A nanobody against a DUF4160 domain-containing protein

A phenylalanine in a target loop, surrounded by nanobody side chains, marked this site on a DUF4160 domain-containing protein from an unclassified Pleurocapsa. All structures and outcomes here were predicted by a model, and none was measured.

Target: MGRIEELNIKGLQAFFRSSDHHPSHFHVKKSGKWEIRVYILTSSKNGLDYSFKFPKNNSVNLTSKEEKAILDFVTSNREKLLLDWSTQVCVREKMSDEP

Starting nanobody: QVQLQESGGGLVQAGGSLRLSCAASGTLISMYQMGWYRQAPGKERELVAGIERFDEIEYADSVKSRFTISRDNAKNTVYLQMNSLKPEDTAVYYCAAYPYGRPYDTYWGQGTQVTVSS

Backbone model:
């Protein structure tokens, strides 16, 4: 797990998984509440592009403050995040069709 | 209004197979993360299998290699193929639709009982 130390938001942890799939993304976790995938290329000033991982418990939404903070982080660090994706993540290709 | 209807549950002997179906109406399943949860008596509801955005698939460790989640977008239906069933798989199985992007509340089906006898 490659932590992203530059995300300095209370109660949130950002990281890359060592093995993952396209499109390029990183994870943000709020312990005991939620985990999301943040899509680096499609997040823009118009909005954060993300999806929730399936929760084990009841889902809890991001606050508007959290969403904006994560968006600001992505837009300010996009090139570094893409470089880190390319160097830290073993990207799995689509599985071949089964005969 | 999103509605999920499960079917295919029942009683089966250990080692047998069942296929659960979840037909969705009021939306397209391609717009949602679709999954199966289960809840045994006295236990918390747990994720069994899910199809996440961009077709990422997750399975609970306890069902890997035995269960297969799939979807048919043309029929707006998600399936759970359950093979090599064990008594421990006995539970009510729920279909769930979980929004991605700006999330809304999860939509749940009413559940279908699966009972595996020894």

Residues were numbered sequentially along each chain, without an antibody scheme. That phenylalanine, target Phe54, initially lay against binder Gln33, Tyr37, Leu47, Glu52 and Tyr98. The binder had its own Phe54, in CDR2. Each mutant was built from and compared with the reference, the best design up to that point.

Mutant 1. In the model, changing CDR2 glutamate 52 to leucine appeared to leave the binder far worse at binding. No reliable pose emerged. The glutamate had formed a salt bridge with target Arg37 and a hydrogen bond to the backbone of target Phe54. Leucine could supply neither, which probably explained the loss.

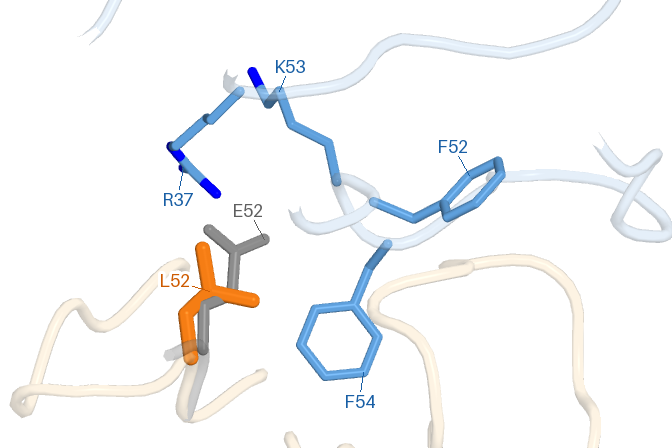
Glutamate 52 to leucine, overlaid on the earlier pose near target Arg37 and Phe54, with the old side chain gray, the new one orange and target residues blue. Only one of the repeated predictions is pictured each time, with dashes for its possible hydrogen bonds; the discussion ignores those that don't recur across predictions.

Mutant 2. With CDR3 tyrosine 98 changed to phenylalanine, predicted affinity was about the same as the reference's. The ring still lay against target Phe54 and Pro55, though it left target Phe52. The hydroxyl seemed dispensable, and the reference stood.

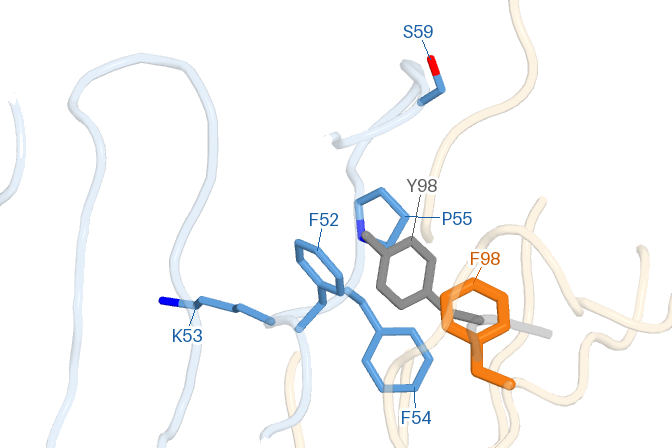
Tyrosine 98 to phenylalanine, with target Phe52, Phe54 and Pro55.

Mutant 3. Substituting tyrosine 98 to methionine produced a gain in predicted binding. Methionine kept target Phe52 and Phe54 and exchanged Pro55 for Lys56, while binder Tyr104 gained contact with target Tyr50. A flexible hydrophobic chain may have fitted between the target's rings better than another ring did. This became the reference.

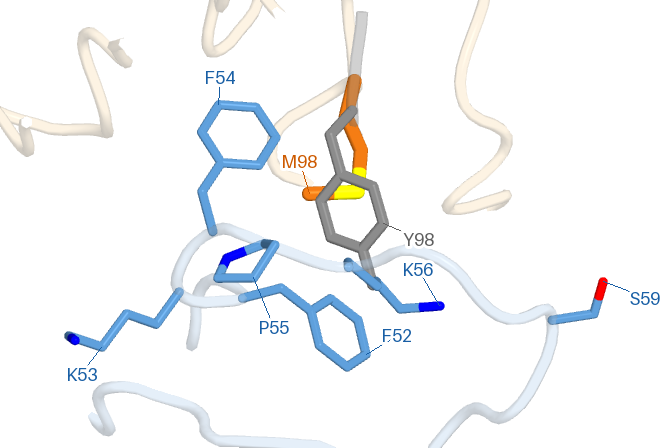
Tyrosine 98 to methionine, with target Phe52, Phe54 and Lys56.

Mutant 4. Changing the binder's phenylalanine 54 to tryptophan appeared to make it a much poorer binder in the model. The complex could not be placed with confidence. Phenylalanine had rested on target Pro23 and Tyr39, where the larger indole may not have fitted.

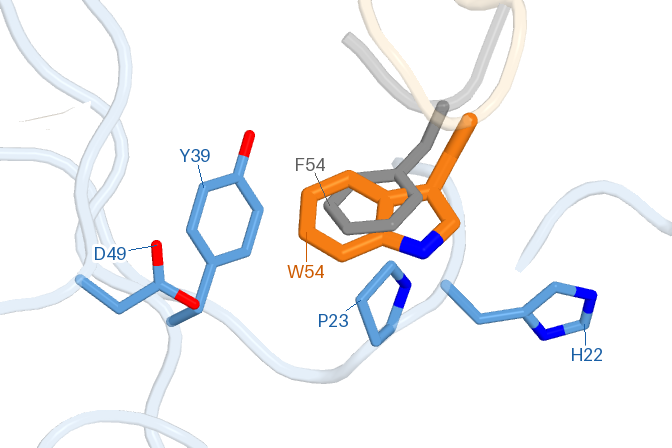
Phenylalanine 54 to tryptophan, with target Pro23 and Tyr39.

Mutant 5. For binder phenylalanine 54 to leucine, computed affinity was far lower. Again there was no dependable pose. Since a smaller hydrophobic residue also fared badly, target Pro23 and Tyr39 seemed to favor a flat ring of phenylalanine's size.

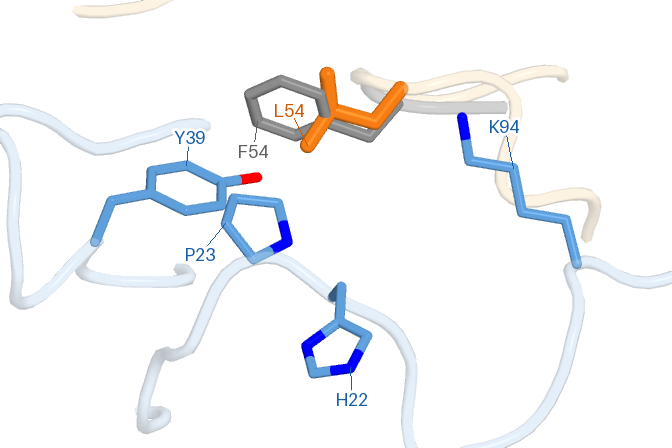
Phenylalanine 54 to leucine, with target Pro23 and Tyr39.

Mutant 6. Together, CDR1 glutamine 33 to serine and CDR2 arginine 53 to lysine produced a large loss in predicted binding. The pose became uncertain. Glutamine had hydrogen-bonded to the backbone of target Phe52, and arginine had paired with target Asp49 while lying on Tyr39 and Ser51. Serine was shorter and lysine lacked the flat guanidinium group, but their effects could not be separated.

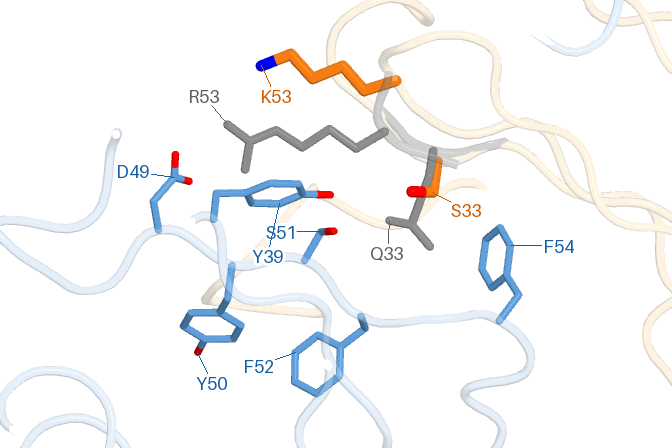
Glutamine 33 to serine and arginine 53 to lysine, overlaid on the earlier pose near target Tyr39, Asp49 and Phe52.

Mutant 7. Binder phenylalanine 54 to methionine appeared to weaken modelled binding. The pose shifted, and methionine met target Asp20, His21 and Arg92 instead of Pro23 and Tyr39. Binder Glu52 also lost its hydrogen bond to the target backbone, suggesting that the ring had helped position CDR2.

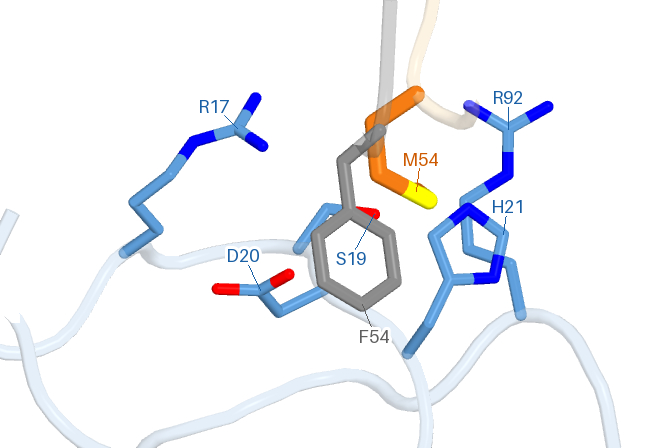
Phenylalanine 54 to methionine near target Asp20, His21 and Arg92, with the old binder overlaid on the new pose.

Mutant 8. The arginine 53 to isoleucine mutant had lower predicted affinity than the reference. Isoleucine touched target Arg37, giving up the Asp49 salt bridge and the packing on Tyr39 and Ser51. Binder Phe54 also left target Tyr39. Arginine's reach and charge both probably mattered.

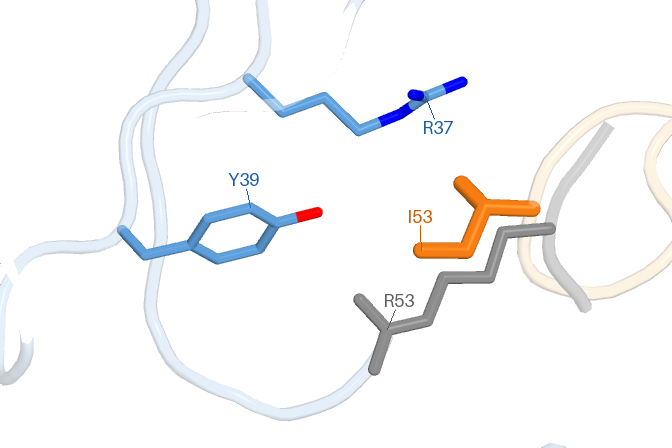
Arginine 53 to isoleucine near target Arg37 and Tyr39, with the old binder overlaid on the new pose.

Mutant 9. Combining CDR1 glycine 35 to tyrosine with CDR2 glutamate 56 to threonine caused a large drop in computed binding. No convincing pose was found. Glycine had only grazed target Phe54, so tyrosine may have crowded that ring. Threonine may also have been too short to keep glutamate's hydrogen bond to target His21. Either could have been responsible.

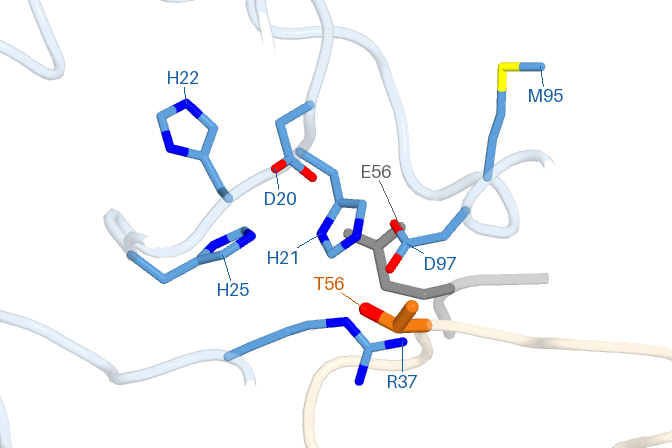
Glutamate 56 to threonine, with target Asp20, His21 and Arg37.

Mutant 10. In the model, CDR3 glycine 101 to arginine appeared to improve binding. Glycine had held no steady contact in the reference, whereas arginine formed a salt bridge with target Asp49 and lay against Tyr50. The pose shifted, and binder Tyr100 gained a backbone-to-backbone hydrogen bond with target Phe52. Closer engagement of this strand apparently outweighed a lost salt bridge between binder Arg102 and target Glu67. The mutant became the reference.

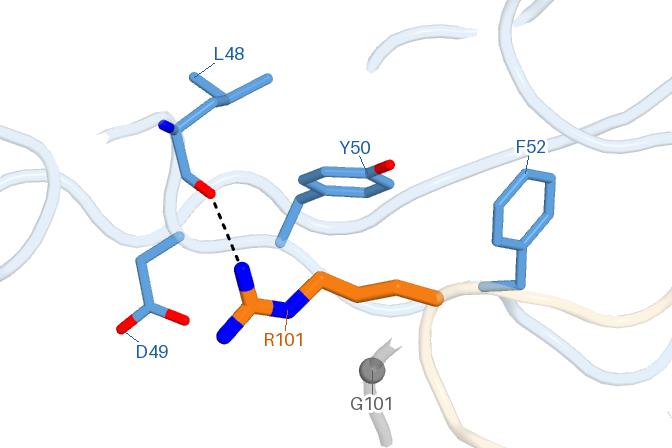
Glycine 101 to arginine, with target Asp49, Tyr50 and Phe52.

Mutant 11. With arginine 53 to serine and CDR3 proline 103 to lysine, expected affinity was lower. The binder adopted a different pose, in which serine merely brushed target Met95 and lysine found no lasting partner. Arginine's salt bridge and proline's packing on target Phe52, Ser59 and Asn61 were gone, so neither substitution could be singled out.

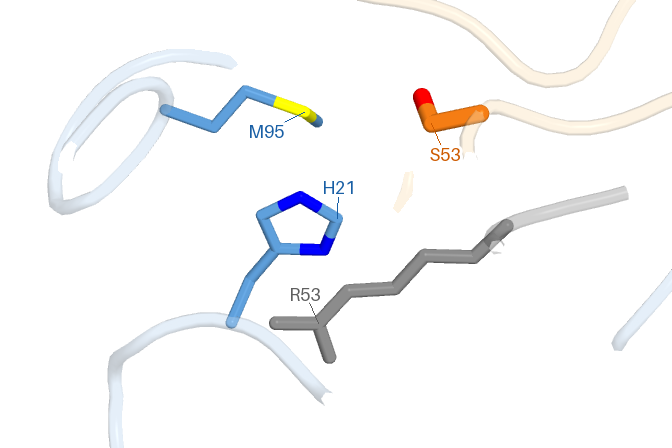
Arginine 53 to serine near target His21 and Met95, with the old binder overlaid on the new pose.

Mutant 12. Changing CDR3 tyrosine 100 to glycine produced a steep loss in predicted binding. The model settled on no credible pose. Tyrosine had covered target Ser51 while its backbone bonded to Phe52. Glycine removed that packing and may have made the loop too flexible to hold the backbone pairing.

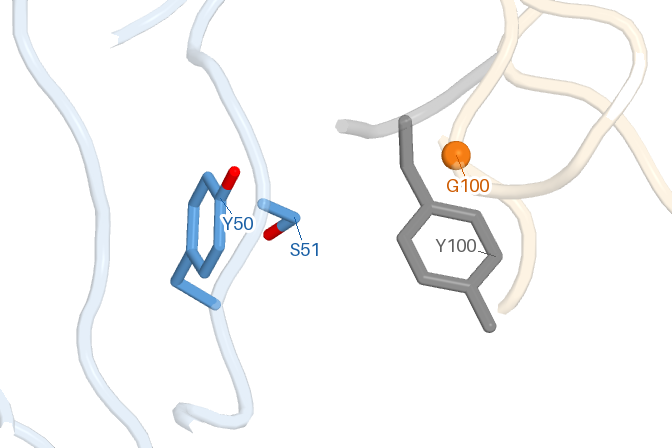
Tyrosine 100 to glycine, overlaid on the earlier pose near target Tyr50 and Ser51.

Mutant 13. Proline 103 to leucine appeared to leave modelled binding weaker. Leucine kept only target Asn61, losing Phe52 and Ser59, and binder Arg101 lost its salt bridge to target Asp49. Proline's rigid ring had probably shaped CDR3 for these contacts.

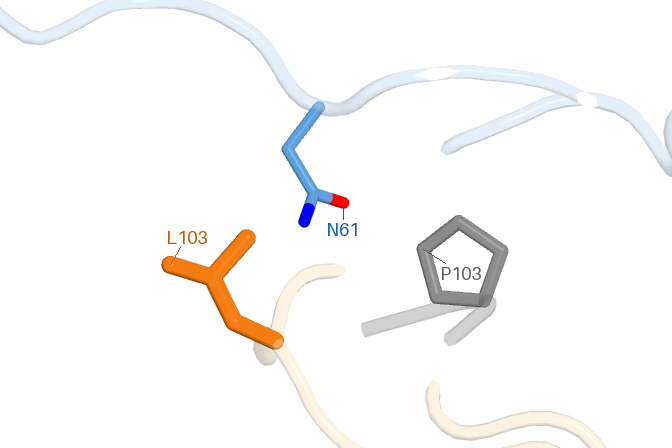
Proline 103 to leucine near target Asn61, with the old binder overlaid on the new pose.

Mutant 14. For CDR2 isoleucine 57 to valine, computed affinity was essentially unchanged. Neither side chain steadily touched the target. A new salt bridge from binder Glu56 to target Arg92 brought no clear benefit, and isoleucine was retained.

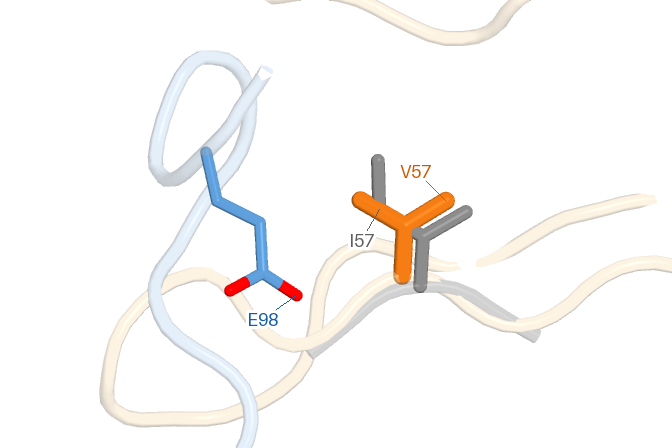
Isoleucine 57 to valine, with target Glu98.

Mutant 15. Glutamate 56 to aspartate produced no net change in predicted binding. Aspartate kept the hydrogen bond to target His21 and added salt bridges with Arg37 and Lys94, but lost the packing on His21 and remained near the like-charged Asp20. These effects may have balanced, and glutamate stayed.

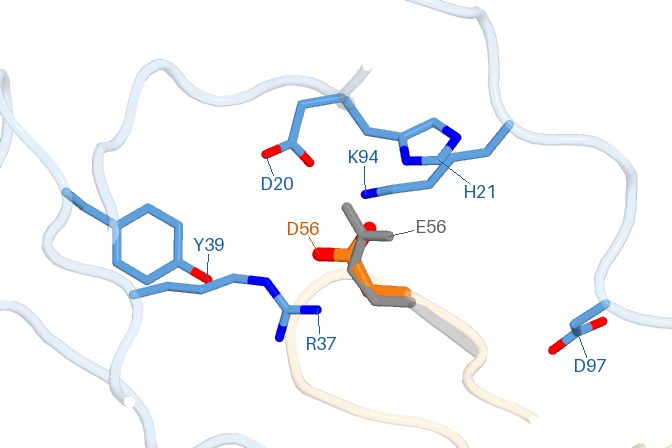
Glutamate 56 to aspartate, with target Asp20, His21, Arg37 and Lys94.

Mutant 16. Pairing binder arginine 53 to leucine with phenylalanine 54 to methionine appeared to leave predicted binding much weaker. In a shifted pose, leucine had no stable contact and methionine moved to target His21 and Met95. Both positions had left target Tyr39, consistent with the losses seen when each was changed alone.

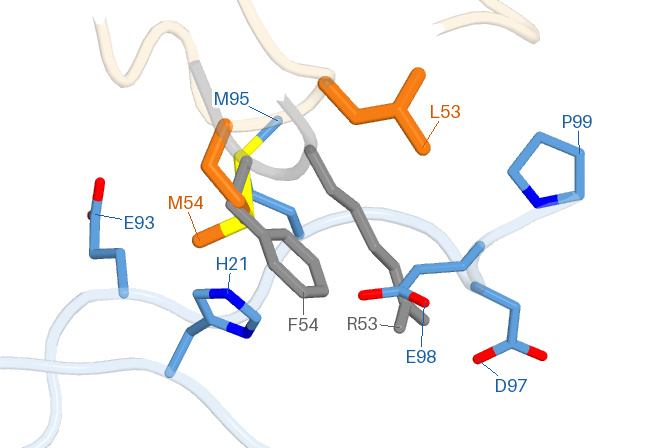
Arginine 53 to leucine and phenylalanine 54 to methionine near target His21 and Met95, with the old binder overlaid on the new pose.

Mutant 17. With CDR3 arginine 101 to glutamine and tyrosine 104 to glutamine, predicted affinity was higher. Gln101 gave up the salt bridge to target Asp49 but stayed against Tyr50 and hydrogen-bonded to its backbone. The backbone hydrogen bond at position 104 moved from target Asn61 to Asn58, which binder Pro103 and Thr106 now also contacted. A better fit to this loop may have explained the gain, though neither substitution was tested alone. The pair was kept.

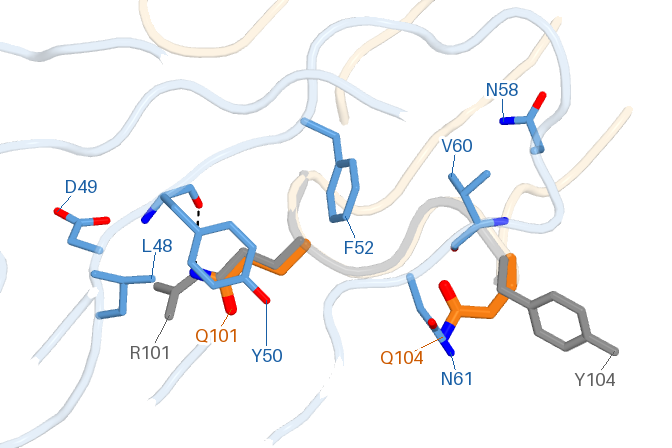
Arginine 101 to glutamine and tyrosine 104 to glutamine, with target Tyr50, Asn58 and Asn61.

Mutant 17 was the best design overall, carrying Met98, Gln101 and Gln104. Its interface was modelled with confidence, and its predicted binding was far better than the starting nanobody's.

Final nanobody: QVQLQESGGGLVQAGGSLRLSCAASGTLISMYQMGWYRQAPGKERELVAGIERFDEIEYADSVKSRFTISRDNAKNTVYLQMNSLKPEDTAVYYCAAMPYQRPQDTYWGQGTQVTVSS

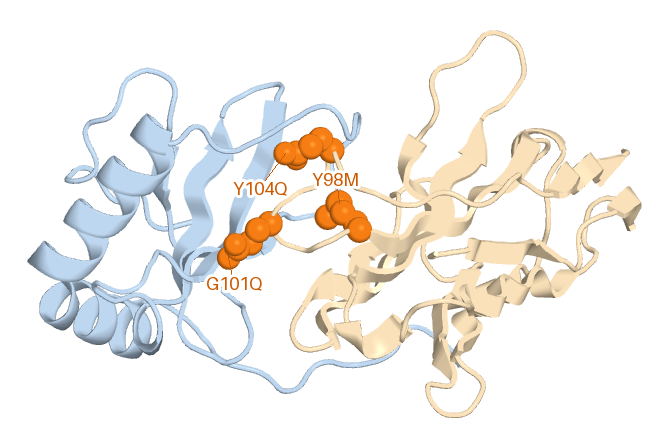
The final complex, with the target pale blue, the binder pale orange and side chains that differ from the start as orange spheres.

The predictions favored a binder that enclosed target Phe54 with Gln33, Tyr37, Leu47, Glu52 and Met98, with methionine preferred over an aromatic at 98. In CDR2 they favored an acid at 52 for target Arg37, arginine at 53 for Asp49 and Tyr39, and phenylalanine at 54 for Pro23 and Tyr39. Either acid served at binder position 56.

In CDR3 they favored Tyr100 along the target strand, a rigid Pro103, and a long polar side chain at 101 against target Tyr50, which needed no charge when paired with Gln104 beside target Asn58. The substitutions to avoid, on these predictions, were aliphatic residues at binder positions 52 to 54, a larger ring at 54, glycine at 100 and loss of the proline at 103.